Q: The target is the YfcL protein from Gammaproteobacteria: MTDFWTKTETLLREMEADEEYDLFAIGYVIPQVALAHQQFDDVADPAQTVRDYVAHCMTQDNIEQADQRLIQQVLDAALQ

The starting design is a 76-residue minibinder: MSKSEEIEELVEEMVEEFKEKNIGAFFAHAERLKGILSSEEDVELFKELFSEEAERLGDRRLYIAFRRFEKVILLR

The two are predicted to dock like this:
């Protein structure tokens, strides 16, 4: 399945060139998608898997609420 | 150039590429790093240099994002 992961990673790289998106938020999401890809192969709903994984990572990294909102903006654009 | 010097150069370039939003070069250099980190000594040197160079970003938010790429580079 070609596919969600390749499409999402490509879109994120295109989004980083776009000044509309915060550099921190893009730089945070890109590696998490790659890590999720390696950990959660062949799942029924990979977009939701990415959202859940990033939420978990944000808790582990103690990301402030304002930054969480910026990260969520990136996820909403890249995943939908 | 020695492998340790190559690792150091690549990490230094990646910090600048991250700051400049030079995505193509950043990922190209990340792939080169993945290919040359063959021993545990190489990996430990990379980890030390990567975190040291991340400090040069001077921004806690960028530091956190940059440091997450460490795990990606160490995949395989």
């Amino acid at each position: 399945m070609t596919d969600f992961w390749t499409k999402t990673e490509t879109l994120l790289r295109e989004m980083e060139a776009d000044e509309e998106y915060d550099l921190f938020a893009i730089g945070y999401v890109i590696p998490q998608v790659a890590l999720a890809h390696q950990q959660f192969d062949d799942v029924a709903d990979p977009a939701q898997t990415v959202r859940d994984y990033v939420a978990h990572c944000m808790t582990q990294d103690n990301i402030e609420q304002a930054d969480q909102r910026l990260i969520q903006q990136v996820l909403d654009a890249a995943l939908q | 150039m020695s492998k340790s010097e190559e690792i150091e150069e690549l990490v230094e370039e990646m910090v600048e590429e991250f700051k400049e939003k030079n995505i193509g070069a950043f990922f190209a250099h990340a792939e080169r790093l993945k290919g040359i980190l063959s021993s545990e000594e190489d990996v430990e040197l990379f980890k030390e240099l990567f975190s040291e160079e991340a400090e040069r970003l001077g921004d806690r938010r960028l530091y956190i994002a940059f440091r997450r790429f460490e795990k990606v580079i160490l995949l395989r």

How does it sit on the target?

A: All structures and outcomes here are computed, with no experimental confirmation. The binder's fourth helix supplies most of the interface. Its L62, I64, A65, F69 and V72 cover a largely hydrophobic patch including target L23, F24, Y28, I30, P31 and L35. Binder R61 forms salt bridges with target D22 and D67, and binder R68 with target D61. From the second helix, I23 and F27 reach target E16, R13 and I30.

Q: Does changing the binder's I to L at position 23, G to N at 24 and R to K at 60 hurt binding?

A: No, it is predicted to help. Binder L23 keeps the packing against target E16 and adds a backbone hydrogen bond to it, while N24 grazes the same glutamate. Binder K60 has no lasting contact, and A65 gains target Y28. No single mutation can be credited, but this mutant becomes the parent sequence.

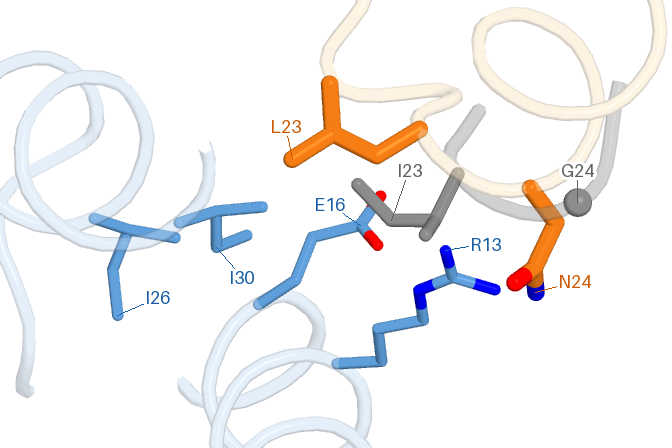
I to L at 23 and G to N at 24 near target R13 and E16, with old side chains gray, new ones orange and target residues blue. Each close-up shows one of several predicted models, with close polar atoms joined by dashes; a bond that most other predictions lack is treated as absent in the text.

Q: How does predicted affinity change with I to M at position 64, F to I at 69 and L to V at 75?

A: It falls sharply. In the parent sequence, I64 meets target Y28, D61 and I63, F69 covers target G27, I30 and P31, and L75 reaches target L35 and Q38. The mutant cannot be placed reliably, so a poorer hydrophobic fit is only an inference.

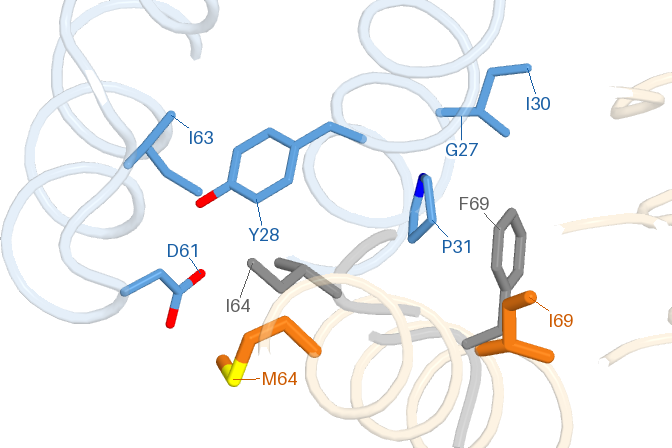
I to M at 64 and F to I at 69, with target Y28, I30, P31 and I63.

Q: With N to D at position 22, R to K at 61 and R to L at 68, does the binder hold on as well?

A: No, it is predicted to hold on far less well, and its placement is uncertain. Leucine cannot replace binder R68's salt bridge to target D61, and lysine may span target D22 and D67 less easily than arginine. The new aspartate could also repel target E16.

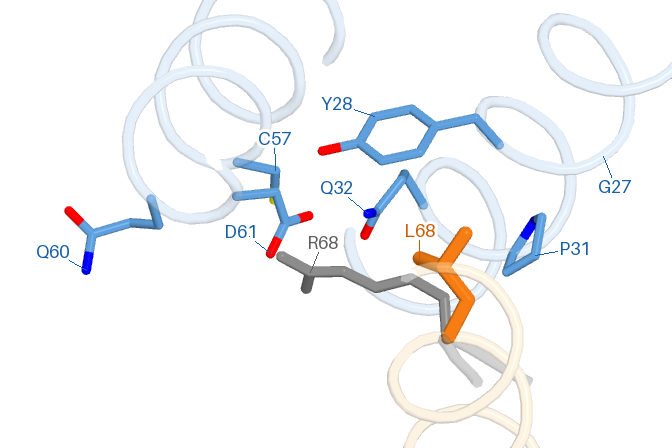
R to L at 68, with target Y28, P31, Q32 and D61.

Q: Would L to A at position 62, V to I at 72 and L to M at 75 make a stronger or weaker candidate?

A: Weaker, the prediction suggests, with no dependable pose. Alanine probably gives up binder L62's packing against target L23 and F24, while the other mutations may disturb the fit around target L35.

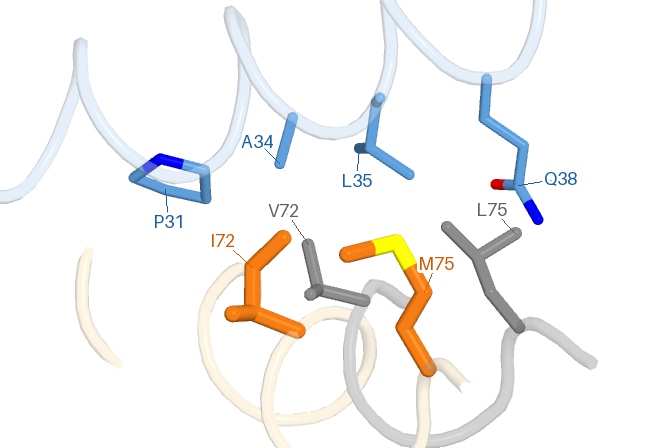
V to I at 72 and L to M at 75, with target P31, A34, L35 and Q38.

Q: Is F to Y at position 18, with L to H at 23 and L to F at 62, beneficial, detrimental or neutral?

A: Detrimental to predicted binding. In the parent sequence, F18 touches target G27, L23 meets target E16, and L62 lies against target L23 and F24. The mutant has no trustworthy arrangement, so contacts cannot explain the decline.

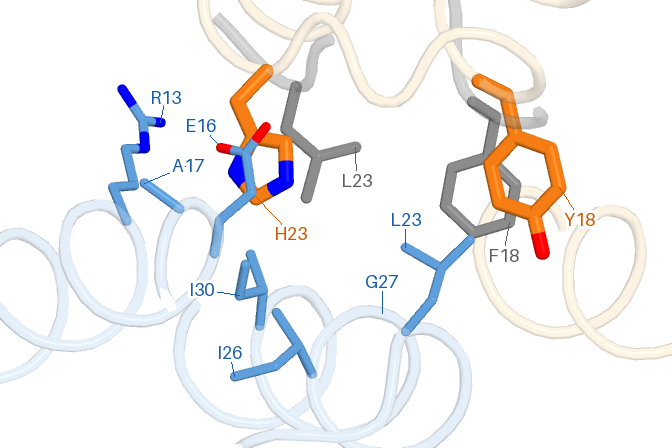
L to H at 23 and F to Y at 18, overlaid on the parent sequence's pose near target E16, L23 and G27.

Q: Can N to D at position 22, R to K at 68 and V to P at 72 be regarded as beneficial?

A: No, they are predicted to be detrimental, and the pose is unresolved. Proline may distort the fourth helix where binder V72 meets target P31, A34 and L35. Lysine keeps binder R68's charge but may not reproduce its broad packing.

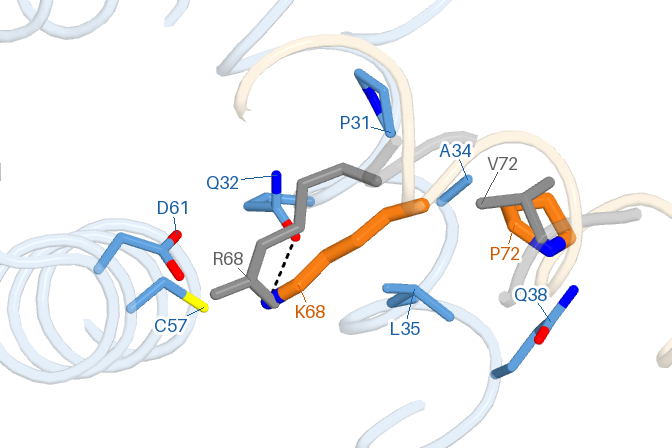
R to K at 68 and V to P at 72, with target P31, L35 and D61.

Q: Does R to K at position 67 hurt binding?

A: No, predicted binding is essentially unchanged. Neither side chain makes lasting contact with the target, which probably explains the tolerance. The parent sequence stays.

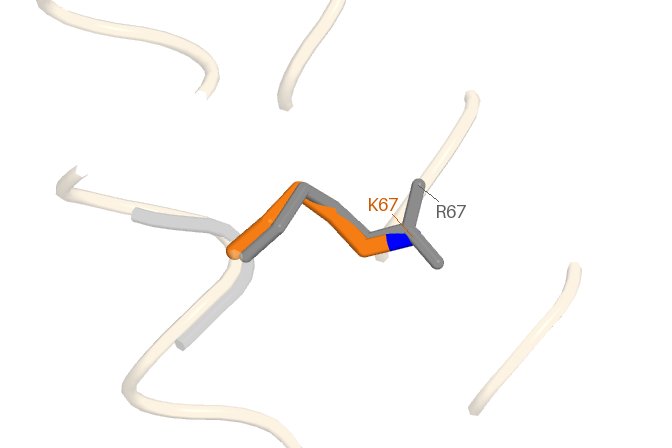
R to K at 67, with no target residue close enough to draw.

Q: What happens to predicted affinity with N to Q at position 24?

A: It holds steady. Either amide only brushes target E16. Hydrogen bonds appear from binder K21 to the backbone of target Y21 and from binder R68 to target Q32, but bring no evident gain, and the mutation is not kept.

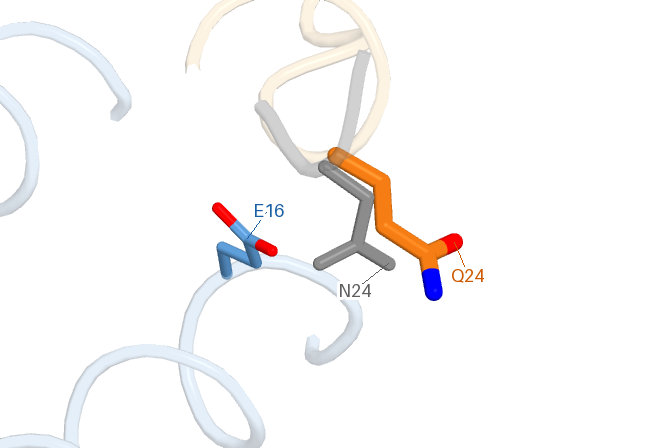
N to Q at 24 beside target E16.

Q: With K to R at position 21, L to Y at 62 and R to K at 67, does the binder keep its grip?

A: Yes, and its predicted grip improves. Where binder K21 simply rests against target L23, R21 also touches target E19 and hydrogen-bonds to the backbone of target E16, D18 and Y21. Arginine's several donors suit such a cluster of carbonyls, a plausible though unisolated cause. Binder Y62 keeps leucine's partners, and K67 stays off the interface. This becomes the parent sequence.

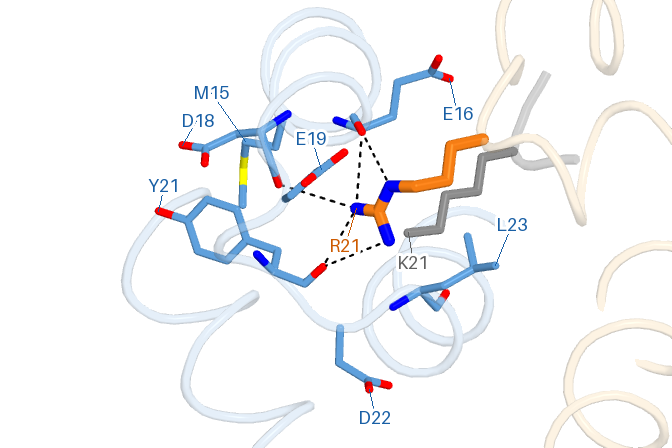
K to R at 21, with target E16, D18, E19, Y21 and L23.

Q: Is a mutant with L to P at position 23, A to V at 65 and F to M at 66 a stronger or weaker candidate?

A: Weaker, as modelled. Binder P23 only skims target E16 and L23, V65 adds contact with target G27, and position 66 remains off the interface. Binder F18 loses target G27, and R21 loses its bonds to target E16 and D18. Extra bulk at 65 may shift the binder, but the mutations are not separated here.

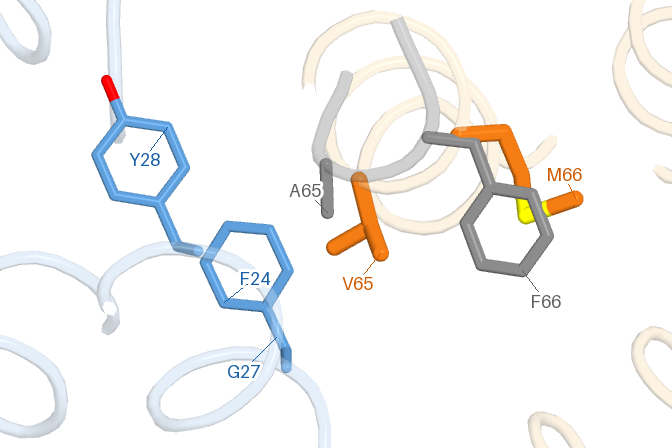
A to V at 65 and F to M at 66, with target F24, G27 and Y28.

Q: Which label fits R to I at position 21, R to N at 68 and F to S at 69: beneficial, detrimental or neutral?

A: Strongly detrimental in the prediction, with no reliable pose. Isoleucine cannot make binder R21's side-chain hydrogen bonds, asparagine lacks the charge to pair with target D61, and serine offers little cover for target I30 and P31. Any of these could contribute.

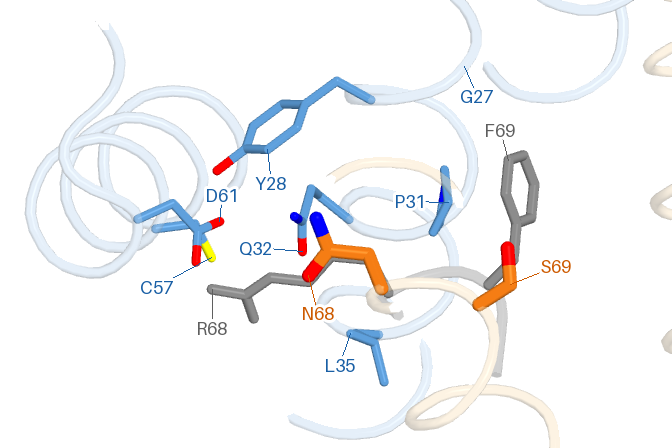
R to N at 68 and F to S at 69, with target G27, P31, Q32 and D61.

Q: Can A to W at position 65 count as beneficial?

A: No, it is detrimental to predicted binding. Tryptophan keeps alanine's contact with target F24, adds target G27 and Y28, and hydrogen-bonds to that glycine's backbone. However, binder F18 loses target L23 and G27, and R21 loses its bond to target E16. The large ring seems to gain its contacts by displacing its neighbours.

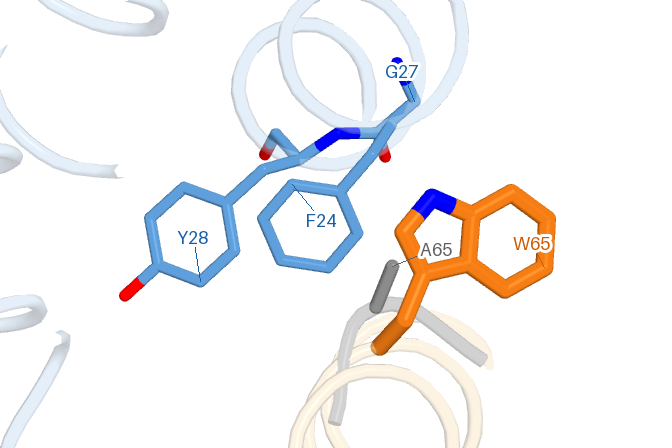
A to W at 65, with target F24, G27 and Y28.

Q: Do F to Y at position 18, Y to L at 62 and R to A at 68 hurt binding?

A: No, predicted binding is about the same. Binder A68 retains only target P31, giving up the salt bridge, while L62 keeps tyrosine's partners. Binder Y18 adds hydrogen bonds to the backbone of target L23 and G27, which may offset the loss. The parent sequence is unchanged.

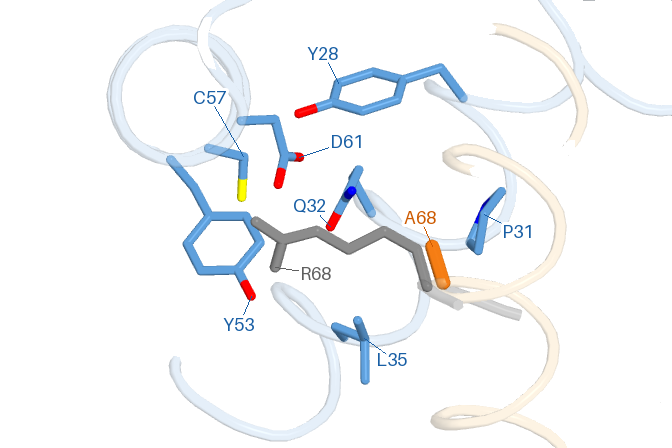
R to A at 68, with target P31, Q32, C57 and D61.

Q: Describe the change in predicted affinity from L to P at position 23 alone.

A: It rises greatly. Proline trades the backbone hydrogen bond to target E16 for packing across target R13, E16 and A17. Its rigid ring may suit the start of the binder's second helix. The gain comes despite binder R61 losing its bridge to target D22, and R68 its hydrogen bond to target Q32. This becomes the parent sequence, and it suggests that V65, M66 or both spoil the earlier P23 mutant.

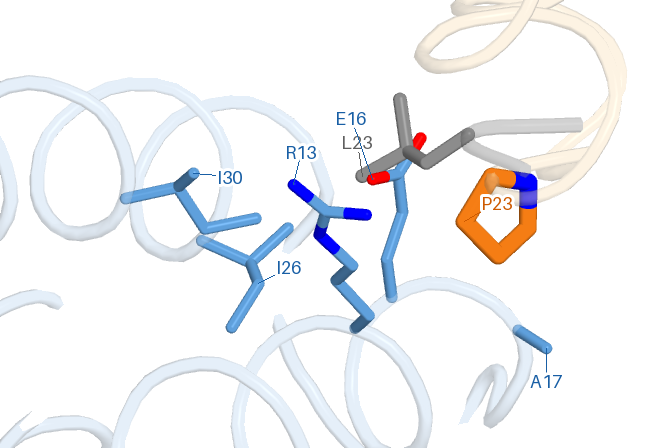
L to P at 23, with target R13, E16 and A17.

Q: Does the mutant with R to P at position 68 hold on as well as before?

A: No, its predicted hold is far weaker. Proline touches only target P31, while binder I64 loses target I63 and F69 loses target G27. Since the A68 mutant also lacks the salt bridge without suffering, helix distortion is a likely contributor.

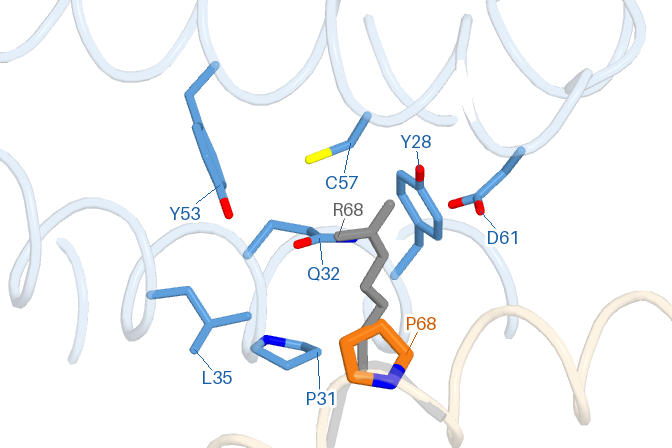
R to P at 68, with target P31, Q32, C57 and D61.

Q: Would R to Y at position 21, P to D at 23 and F to M at 69 give a stronger or weaker candidate?

A: Much weaker, by prediction, and without a settled pose. The mutations probably sacrifice binder R21's hydrogen bonds and F69's flat cover over target I30 and P31, while bringing a negative charge close to target E16.

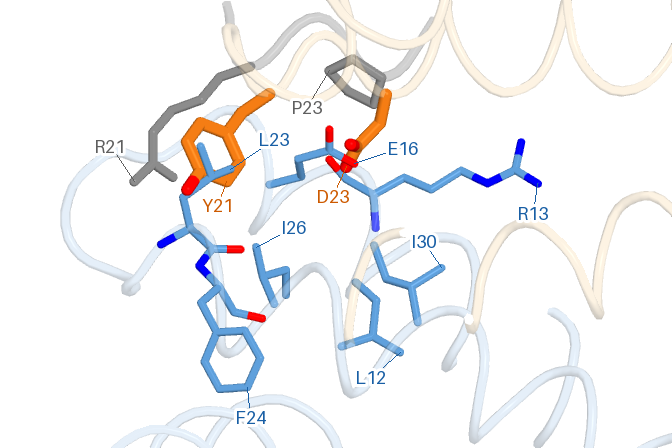
R to Y at 21 and P to D at 23, overlaid on the parent sequence's pose near target R13, E16 and L23.

Q: Choose a label for R to G at position 21, Y to L at 62 and V to Y at 72: beneficial, detrimental or neutral.

A: Highly detrimental to computed binding. Binder G21 merely grazes target E16, losing arginine's hydrogen bonds. Binder Y72 keeps target A34 but loses target P31 and L35, perhaps because it is too bulky. Binder L62 preserves its position's contacts, so the other mutations are likelier causes.

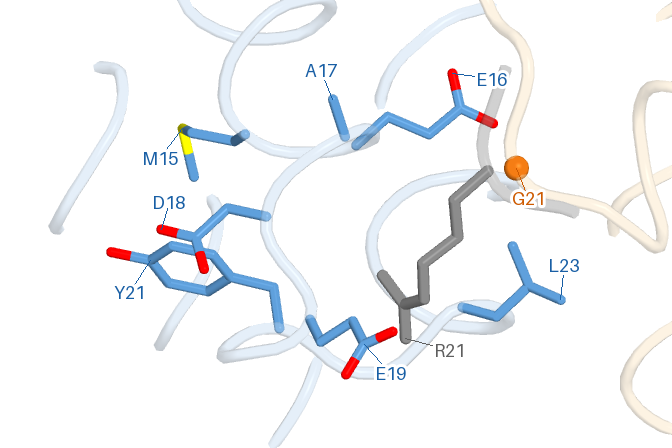
R to G at 21, with target E16, D18, Y21 and L23.

Q: Can F to E at position 27, R to Y at 61 and R to I at 68 be considered beneficial?

A: No, they are predicted to be very detrimental, with no credible placement. Glutamate puts a charge where binder F27 lies against target R13 and I30, and replacing the arginines removes the partners of target D67 and D61. Their separate effects are unknown.

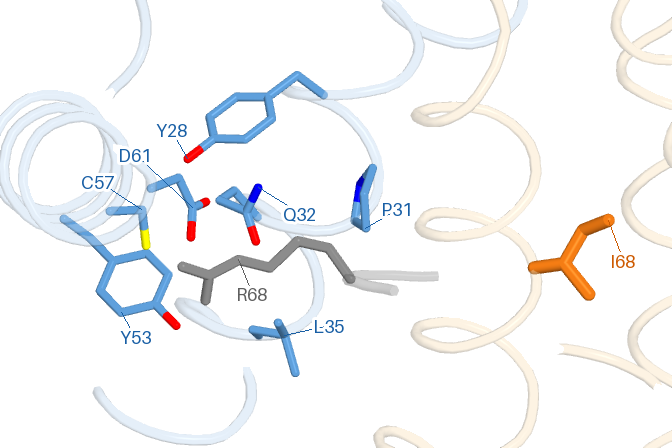
R to I at 68, overlaid on the parent sequence's pose near target P31, Q32 and D61.

Q: Which design comes out best overall?

A: The one carrying R21, P23, N24, K60, Y62 and K67, which has a confidently modelled interface and far better predicted binding than the start: MSKSEEIEELVEEMVEEFKERNPNAFFAHAERLKGILSSEEDVELFKELFSEEAERLGDKRYYIAFKRFEKVILLR

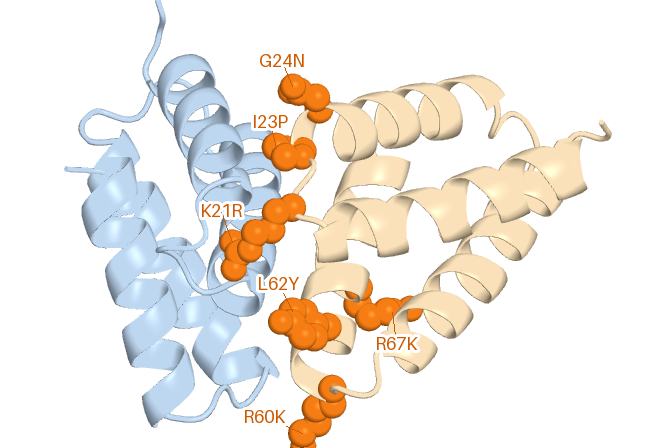
The final complex, with the target pale blue, the binder pale orange and side chains that differ from the start as orange spheres.

Q: What does this target want from a binder?

A: The predictions favor proline at binder position 23, against target R13, E16 and A17, the clearest individual gain. They also favor designs with arginine at 21, donating hydrogen bonds to the target's backbone. Binder F18, F27, I64, F69 and V72, with tyrosine or leucine at 62, provide hydrophobic cover from target L23 to L35, and a small alanine at 65 appears to let its neighbours settle. Binder R61 and R68 pair with target D67 and D61, although alanine at 68 is tolerated alongside Y18 and L62.

The predictions argue against bulk at 65 and proline within the fourth helix. Less directly, since the evidence comes from combined mutations, they discourage replacing binder F69 or V72 and placing acidic side chains beside target E16.